# Editing a nanobody against CheW

The starting design is a 125-residue nanobody modelled against the chemotaxis protein CheW from Spirochaetota. It rests its CDR2 and CDR3 loops on a surface made mostly of strands. Every structure and outcome here comes from computation, and none from measurement.

Target sequence: MDALNKYLFFSVSNDLYCIPIMIVREIIRYEKITPMRDADNYLKGVINLRGKIIPIIDMRLKFGIEAKEYDDRTVFIIVDINGDKEVYNVGIAVDSVSDVIDVNSNQIEKTPEVGFKLKTEYLKGIAKIKNQIAMIIDMNKIVKTEDIIELTN

Starting nanobody: QVQLVESGGGVVQTGDSLMLSCTVSGHSFSEYSFGWFRQTPRKQREFVAAIYDVQGLKIYGNSVKGRFTVSRDNAKNMVYLRMNSLKPEDTAVYFCAVLGKGSFGYEQPEAYDYWGQGTQVTVSS

Numbering runs sequentially along each chain, without an antibody scheme. In CDR2, Val54 lies against target Ile27, Ile28 and Val75, while Gln55 hydrogen-bonds to the backbone of target Arg73. Binder Leu57 meets target Leu8 and Asp99, and binder Ile59 meets target Val100. Framework Asn62 hydrogen-bonds to target Lys6.

In CDR3, Phe104 nestles among target Ile21, Val24, Arg25 and Ile27, with a backbone-to-backbone hydrogen bond to Arg25. Binder Tyr106 also leans on target Ile21.

Each mutant is made from, and compared with, the best design so far, called the working design.

## CDR1 and the end of CDR2

Is the S28N mutant predicted to be the better binder? No, it is predicted to be comparable, and the edit is dropped. Ser28, in CDR1, has no lasting contact with CheW. The mutant cannot be placed reliably on the target, so what Asn28 does is uncertain.

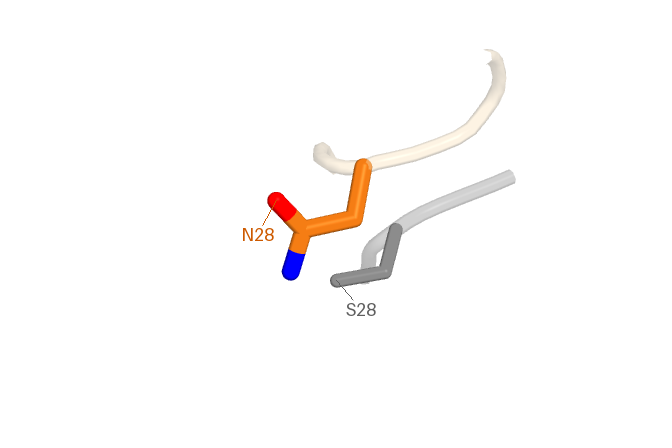
S28N, with the old side chain gray and the new one orange; target residues, blue in these close-ups, are too distant to be drawn here. Only one of the repeated predictions is pictured each time, with dashes for its possible hydrogen bonds; a bond that most other predictions lack is treated as absent in the text.

How would binding shift if the binder took on I59L? It is predicted to weaken, so Ile59 stays. This CDR2 residue rests against target Val100, whereas the leucine mutant has no dependable placement. Leucine is just as large but branches farther from the backbone, so shape may matter here as well as hydrophobicity.

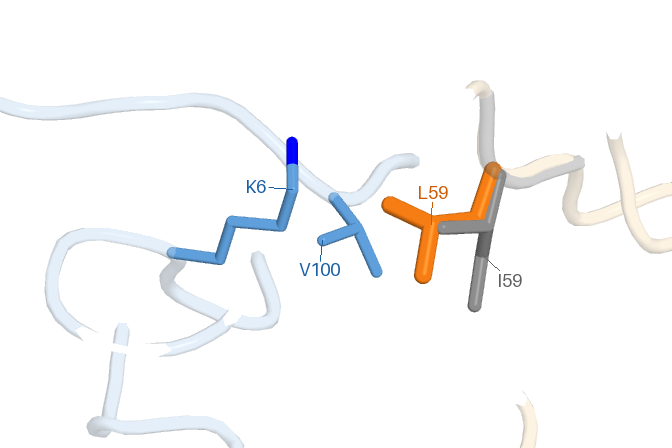
I59L laid onto the earlier design's pose, with target Lys6 and Val100.

## Along CDR3

Does D113N weaken predicted binding? No, it makes it far stronger, and the edit joins the working design. Neither Asp113 nor Asn113 is in steady contact with CheW, but binder Gly102 gains a backbone-to-backbone hydrogen bond with target Ile27. Removing a negative charge near the base of CDR3 may help the loop settle, though that is an inference.

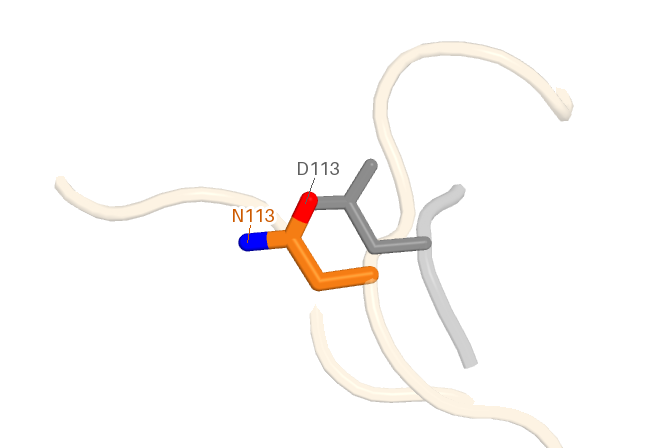
D113N, with no target residue near enough to draw.

True or false: the S103T mutant is predicted to bind less tightly than the working design. False; it is predicted to bind more tightly, and Thr103 is kept. Both serine and threonine only graze target Arg25 and Glu26. Binder Gly102 trades its bond with target Ile27 for one with Glu26, binder Phe104 reaches target Val100, and binder Asn62 releases target Lys6. Threonine's branched side chain may restrict the loop in a way that seats its neighbours better.

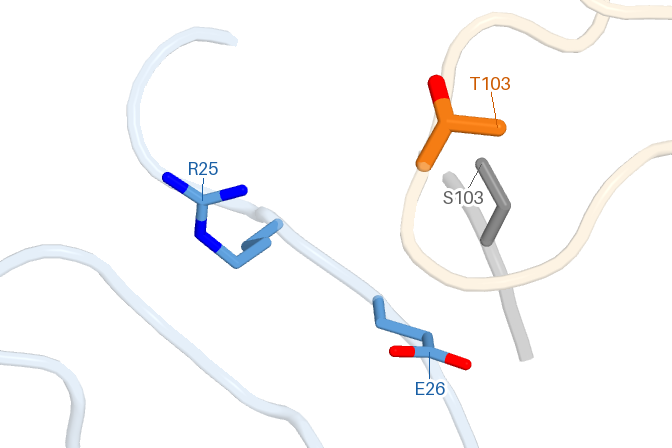
S103T beside target Arg25 and Glu26.

Is the G102Q mutant predicted to bind better? No, far worse, and Gly102 stays. The glycine's backbone hydrogen bond to target Glu26 gives way to glutamine contact with target Arg50. Binder Asp53 gains a salt bridge with target Arg29, while binder Asn62 loses the bond it now has with target Asp102. The loop may need glycine's small size or backbone freedom here.

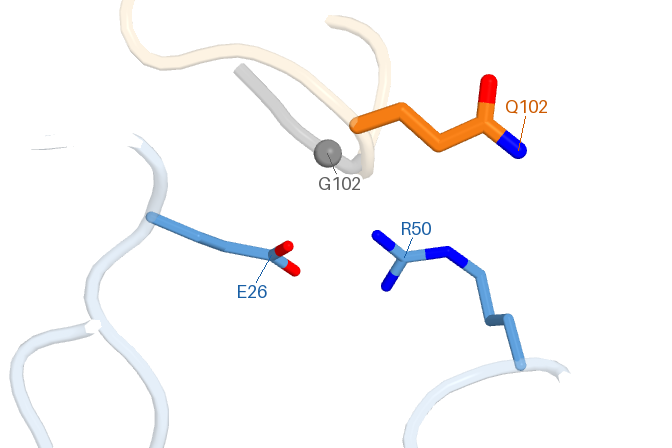
G102Q with target Glu26 and Arg50.

What would Y106N do to binding? It is predicted to weaken it greatly, so Tyr106 remains. The tyrosine lies against target Ile21, but the short, polar asparagine finds no steady partner. Binder Phe104 also loses target Val100, and at target Asp102 a salt bridge from binder Lys65 replaces the bond from Asn62. The ring probably helps hold CDR3 on this hydrophobic patch.

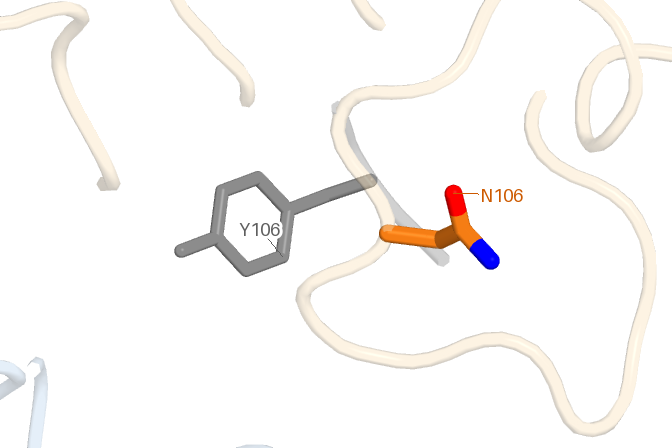
Y106N, with the old binder laid onto the new pose and no target residue close enough to draw.

Do F104Y and Y106T together make a weaker binder? Yes, a far weaker one by prediction, and neither is kept. The nanobody shifts on CheW. Its Tyr104 sits at target Leu16 and Gln132, away from the patch that held phenylalanine, and its Thr106 hydrogen-bonds to the backbone of target Val97 and Ser98. These new bonds apparently cannot replace the original aromatic contacts, but neither edit can be blamed alone.

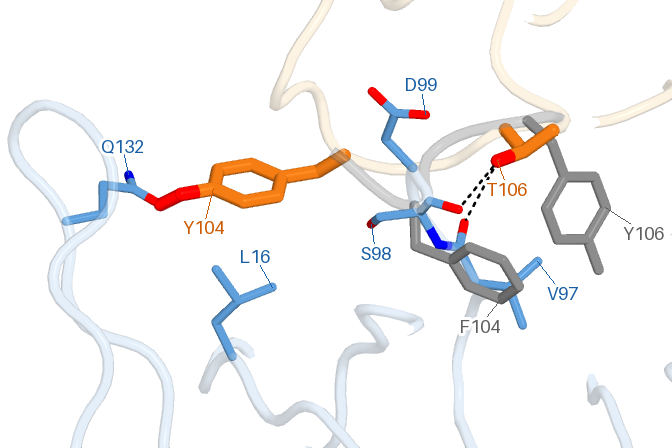
F104Y and Y106T, with the old binder laid onto the new pose, near target Leu16, Val97, Ser98, Asp99 and Gln132.

## Around the rim

True or false: S30T loosens predicted binding. False; it is computed to be roughly equal, and Ser30 stays. This CDR1 serine brushes target Arg29, and the threonine mutant forms a backbone hydrogen bond there. An extra bond at the rim need not bring a gain, perhaps because water satisfies the same groups.

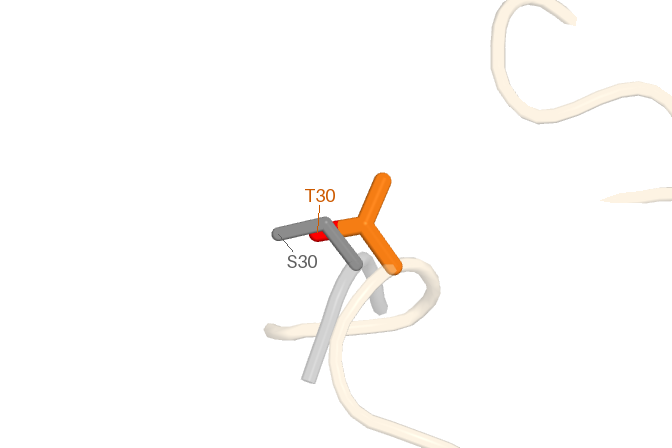
S30T, with no target residue within drawing range.

Is the G56D mutant expected to be the better binder? No, it is predicted to be comparable and is set aside. Neither glycine nor aspartate at this CDR2 position engages CheW steadily, which fits the lack of change.

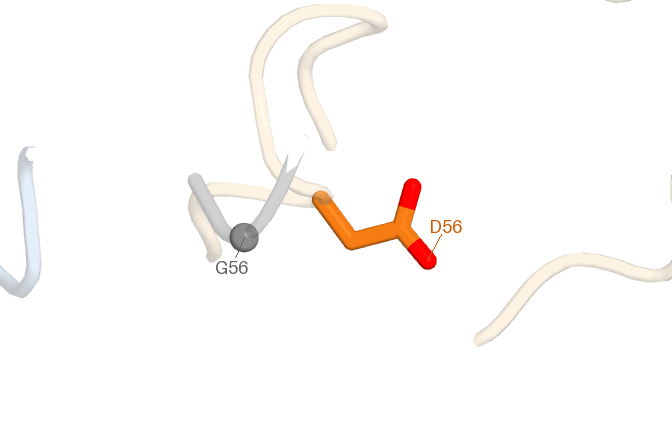
G56D, with no target residue close enough to show.

How would binding respond to K101A with G102Q? It is predicted to weaken sharply, and both edits are dropped. Binder position 101 skims target Glu26 and Arg50 as either lysine or alanine. Binder Gln102 again lacks glycine's bond to target Glu26, binder Phe104 loses target Val100, and binder Glu107 approaches the like-charged target Asp2. Since G102Q alone is also very damaging, it could account for the loss, leaving the effect of K101A unknown.

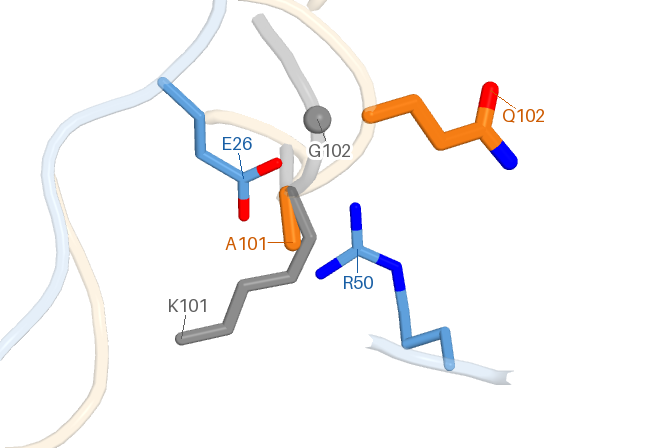
K101A and G102Q with target Glu26 and Arg50.

Does S30K make this nanobody a weaker binder? No, predicted binding is about unchanged, and the working design keeps Ser30. As with threonine, a glancing contact with target Arg29 becomes a backbone hydrogen bond. That such different side chains behave alike suggests they contribute little here.

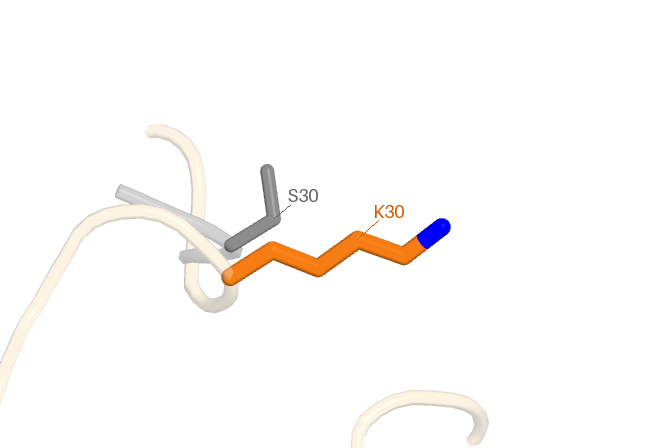
S30K, with no target residue near enough to appear.

## CDR2 and the target's strands

True or false: the mutant with Q55N and G56D is predicted to bind less tightly than the working design. False; its modelled binding is tighter, and both edits are carried forward. By this stage binder Gln55 makes only slight contact with target Arg73. Asn55 hydrogen-bonds to the backbones of target Arg73 and Val97 and fits against Ser96 and Val97, while binder Tyr52 gains contact with target Ile27.

Binder Asp56 still has no steady partner, and G56D alone changes little, so Q55N is the likelier cause, although the edits may cooperate. An amide on a chain one carbon shorter seems better placed to meet the target's backbone.

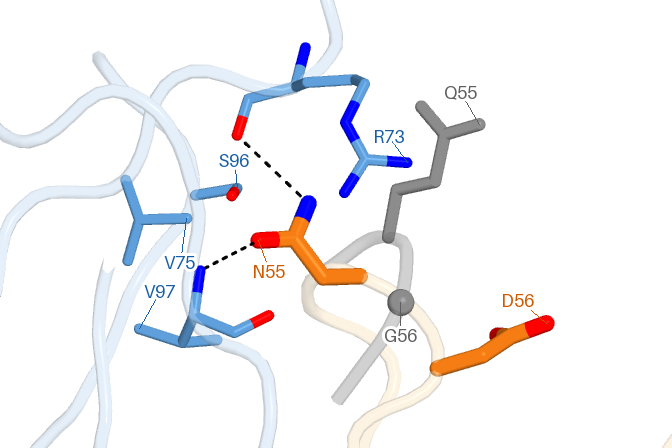
Q55N and G56D with target Arg73, Val75, Ser96 and Val97.

Is L57N predicted to improve the binder? No, it is predicted to be far worse, and Leu57 stays. The leucine lies along target Val97, Ser98 and Asp99, while the mutant finds no trustworthy binding position. Asparagine is similar in size but polar, so this site probably needs a nonpolar surface against the strand.

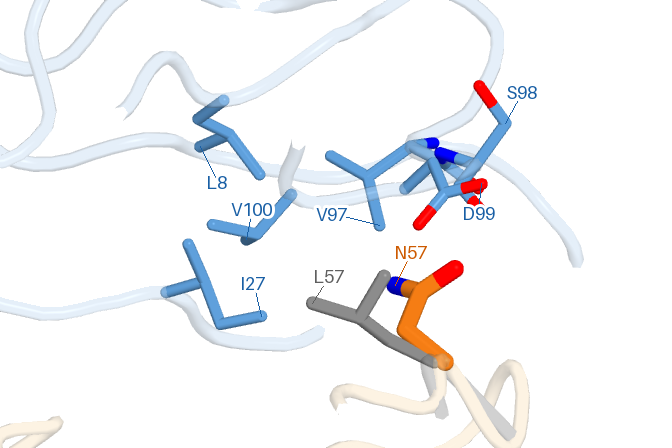
L57N laid onto the earlier design's pose, with target Leu8, Ile27 and Val97 through Val100.

How would binding shift with L57S and K101D? It is expected to fall steeply, and neither edit is kept. The mutant's placement is unresolved. Serine removes most of the side chain that covers target Val97 to Asp99, and Asp101 reverses a binder charge near target Glu26 and Arg50. Losing leucine is a plausible cause given L57N, but the two effects are not separated.

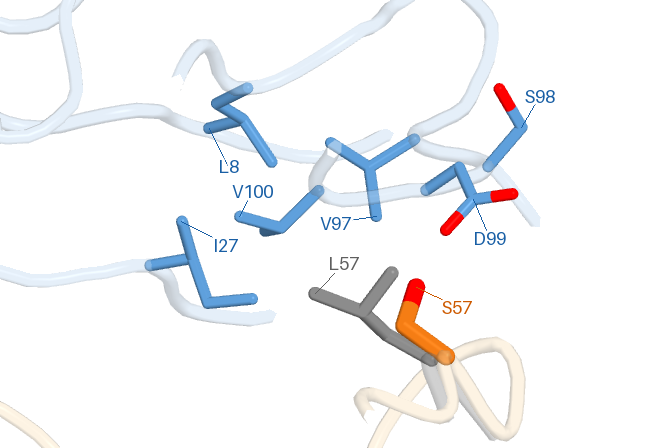
L57S laid onto the earlier design's pose, with target Leu8, Ile27 and Val97 through Val100.

Do S30D and N55R weaken the binder? Yes, greatly in the prediction, so both are discarded. No reliable arrangement of the complex emerges. A long, charged arginine seems unlikely to reproduce binder Asn55's bonds to the backbone of target Arg73 and Val97. Binder position 30 tolerates threonine and lysine, but aspartate is untested alone and may share the blame.

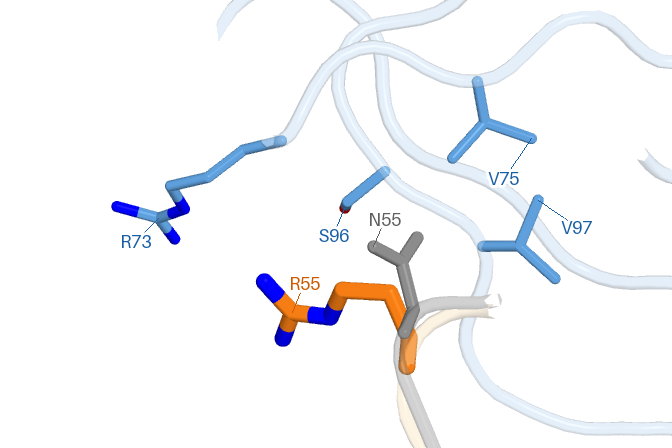
N55R with target Arg73, Val75, Ser96 and Val97.

## The aromatic pair of CDR3

True or false: the mutant with F104W and Y106H is predicted to bind less tightly. True, far less tightly by computation, and the working design stands. Binder Phe104 and Tyr106 together cover target Ile21, Val24, Ile27 and Val100; the mutant's contacts are too uncertain to read. Tryptophan may be too bulky, histidine too polar, or both. Simply keeping two aromatic rings does not appear to be enough.

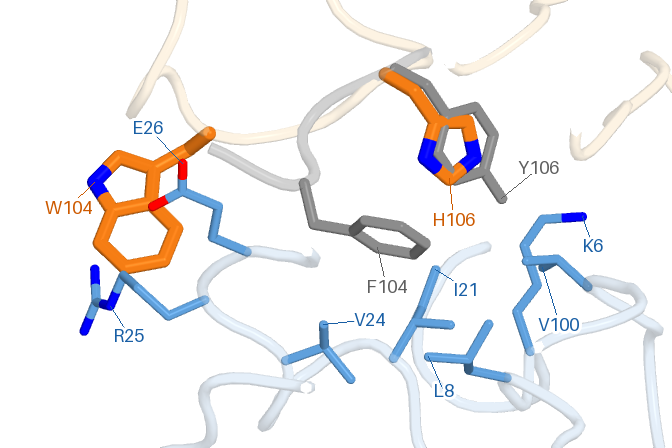
F104W and Y106H laid onto the earlier design's pose, with target residues including Ile21, Val24, Arg25 and Val100.

## The whole interface

The best design carries Q55N, G56D, S103T and D113N. It is predicted to bind far better than the starting design, and its interface is modelled with confidence.

Final sequence: QVQLVESGGGVVQTGDSLMLSCTVSGHSFSEYSFGWFRQTPRKQREFVAAIYDVNDLKIYGNSVKGRFTVSRDNAKNMVYLRMNSLKPEDTAVYFCAVLGKGTFGYEQPEAYNYWGQGTQVTVSS

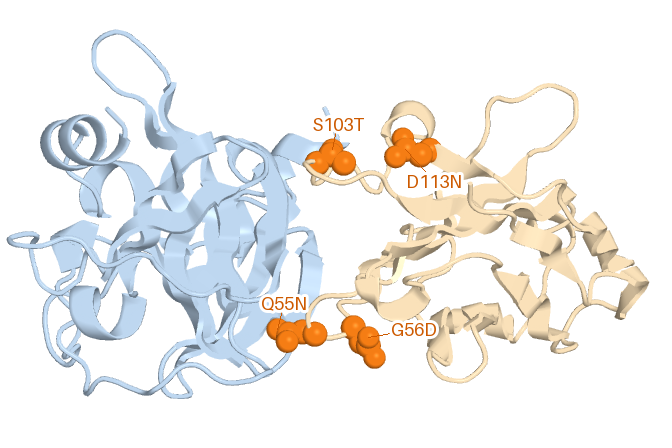
The final complex, with CheW pale blue, the nanobody pale orange and the side chains that differ from the start as orange spheres.

In CDR2, the predictions favor hydrophobic side chains along CheW's strands: Tyr52 and Val54 around target Ile27, Leu57 along target Val97 to Asp99, and isoleucine over leucine at position 59, against target Val100. Among them, a short amide at position 55 suits the backbone of target Arg73 and Val97.

In CDR3, they favor Phe104 and Tyr106 on the patch around target Ile21, and Gly102 with its backbone bonded to target Glu26. Binder Thr103 and Asn113 help despite little or no direct contact, possibly by shaping the loop.

The predictions argue against small polar residues at binder positions 57 and 106, glutamine at 102, and the tested replacements of both aromatics at once. Arginine at 55 is suspect, though seen only alongside another edit. The single edits at binder positions 28, 30 and 56 make little predicted difference.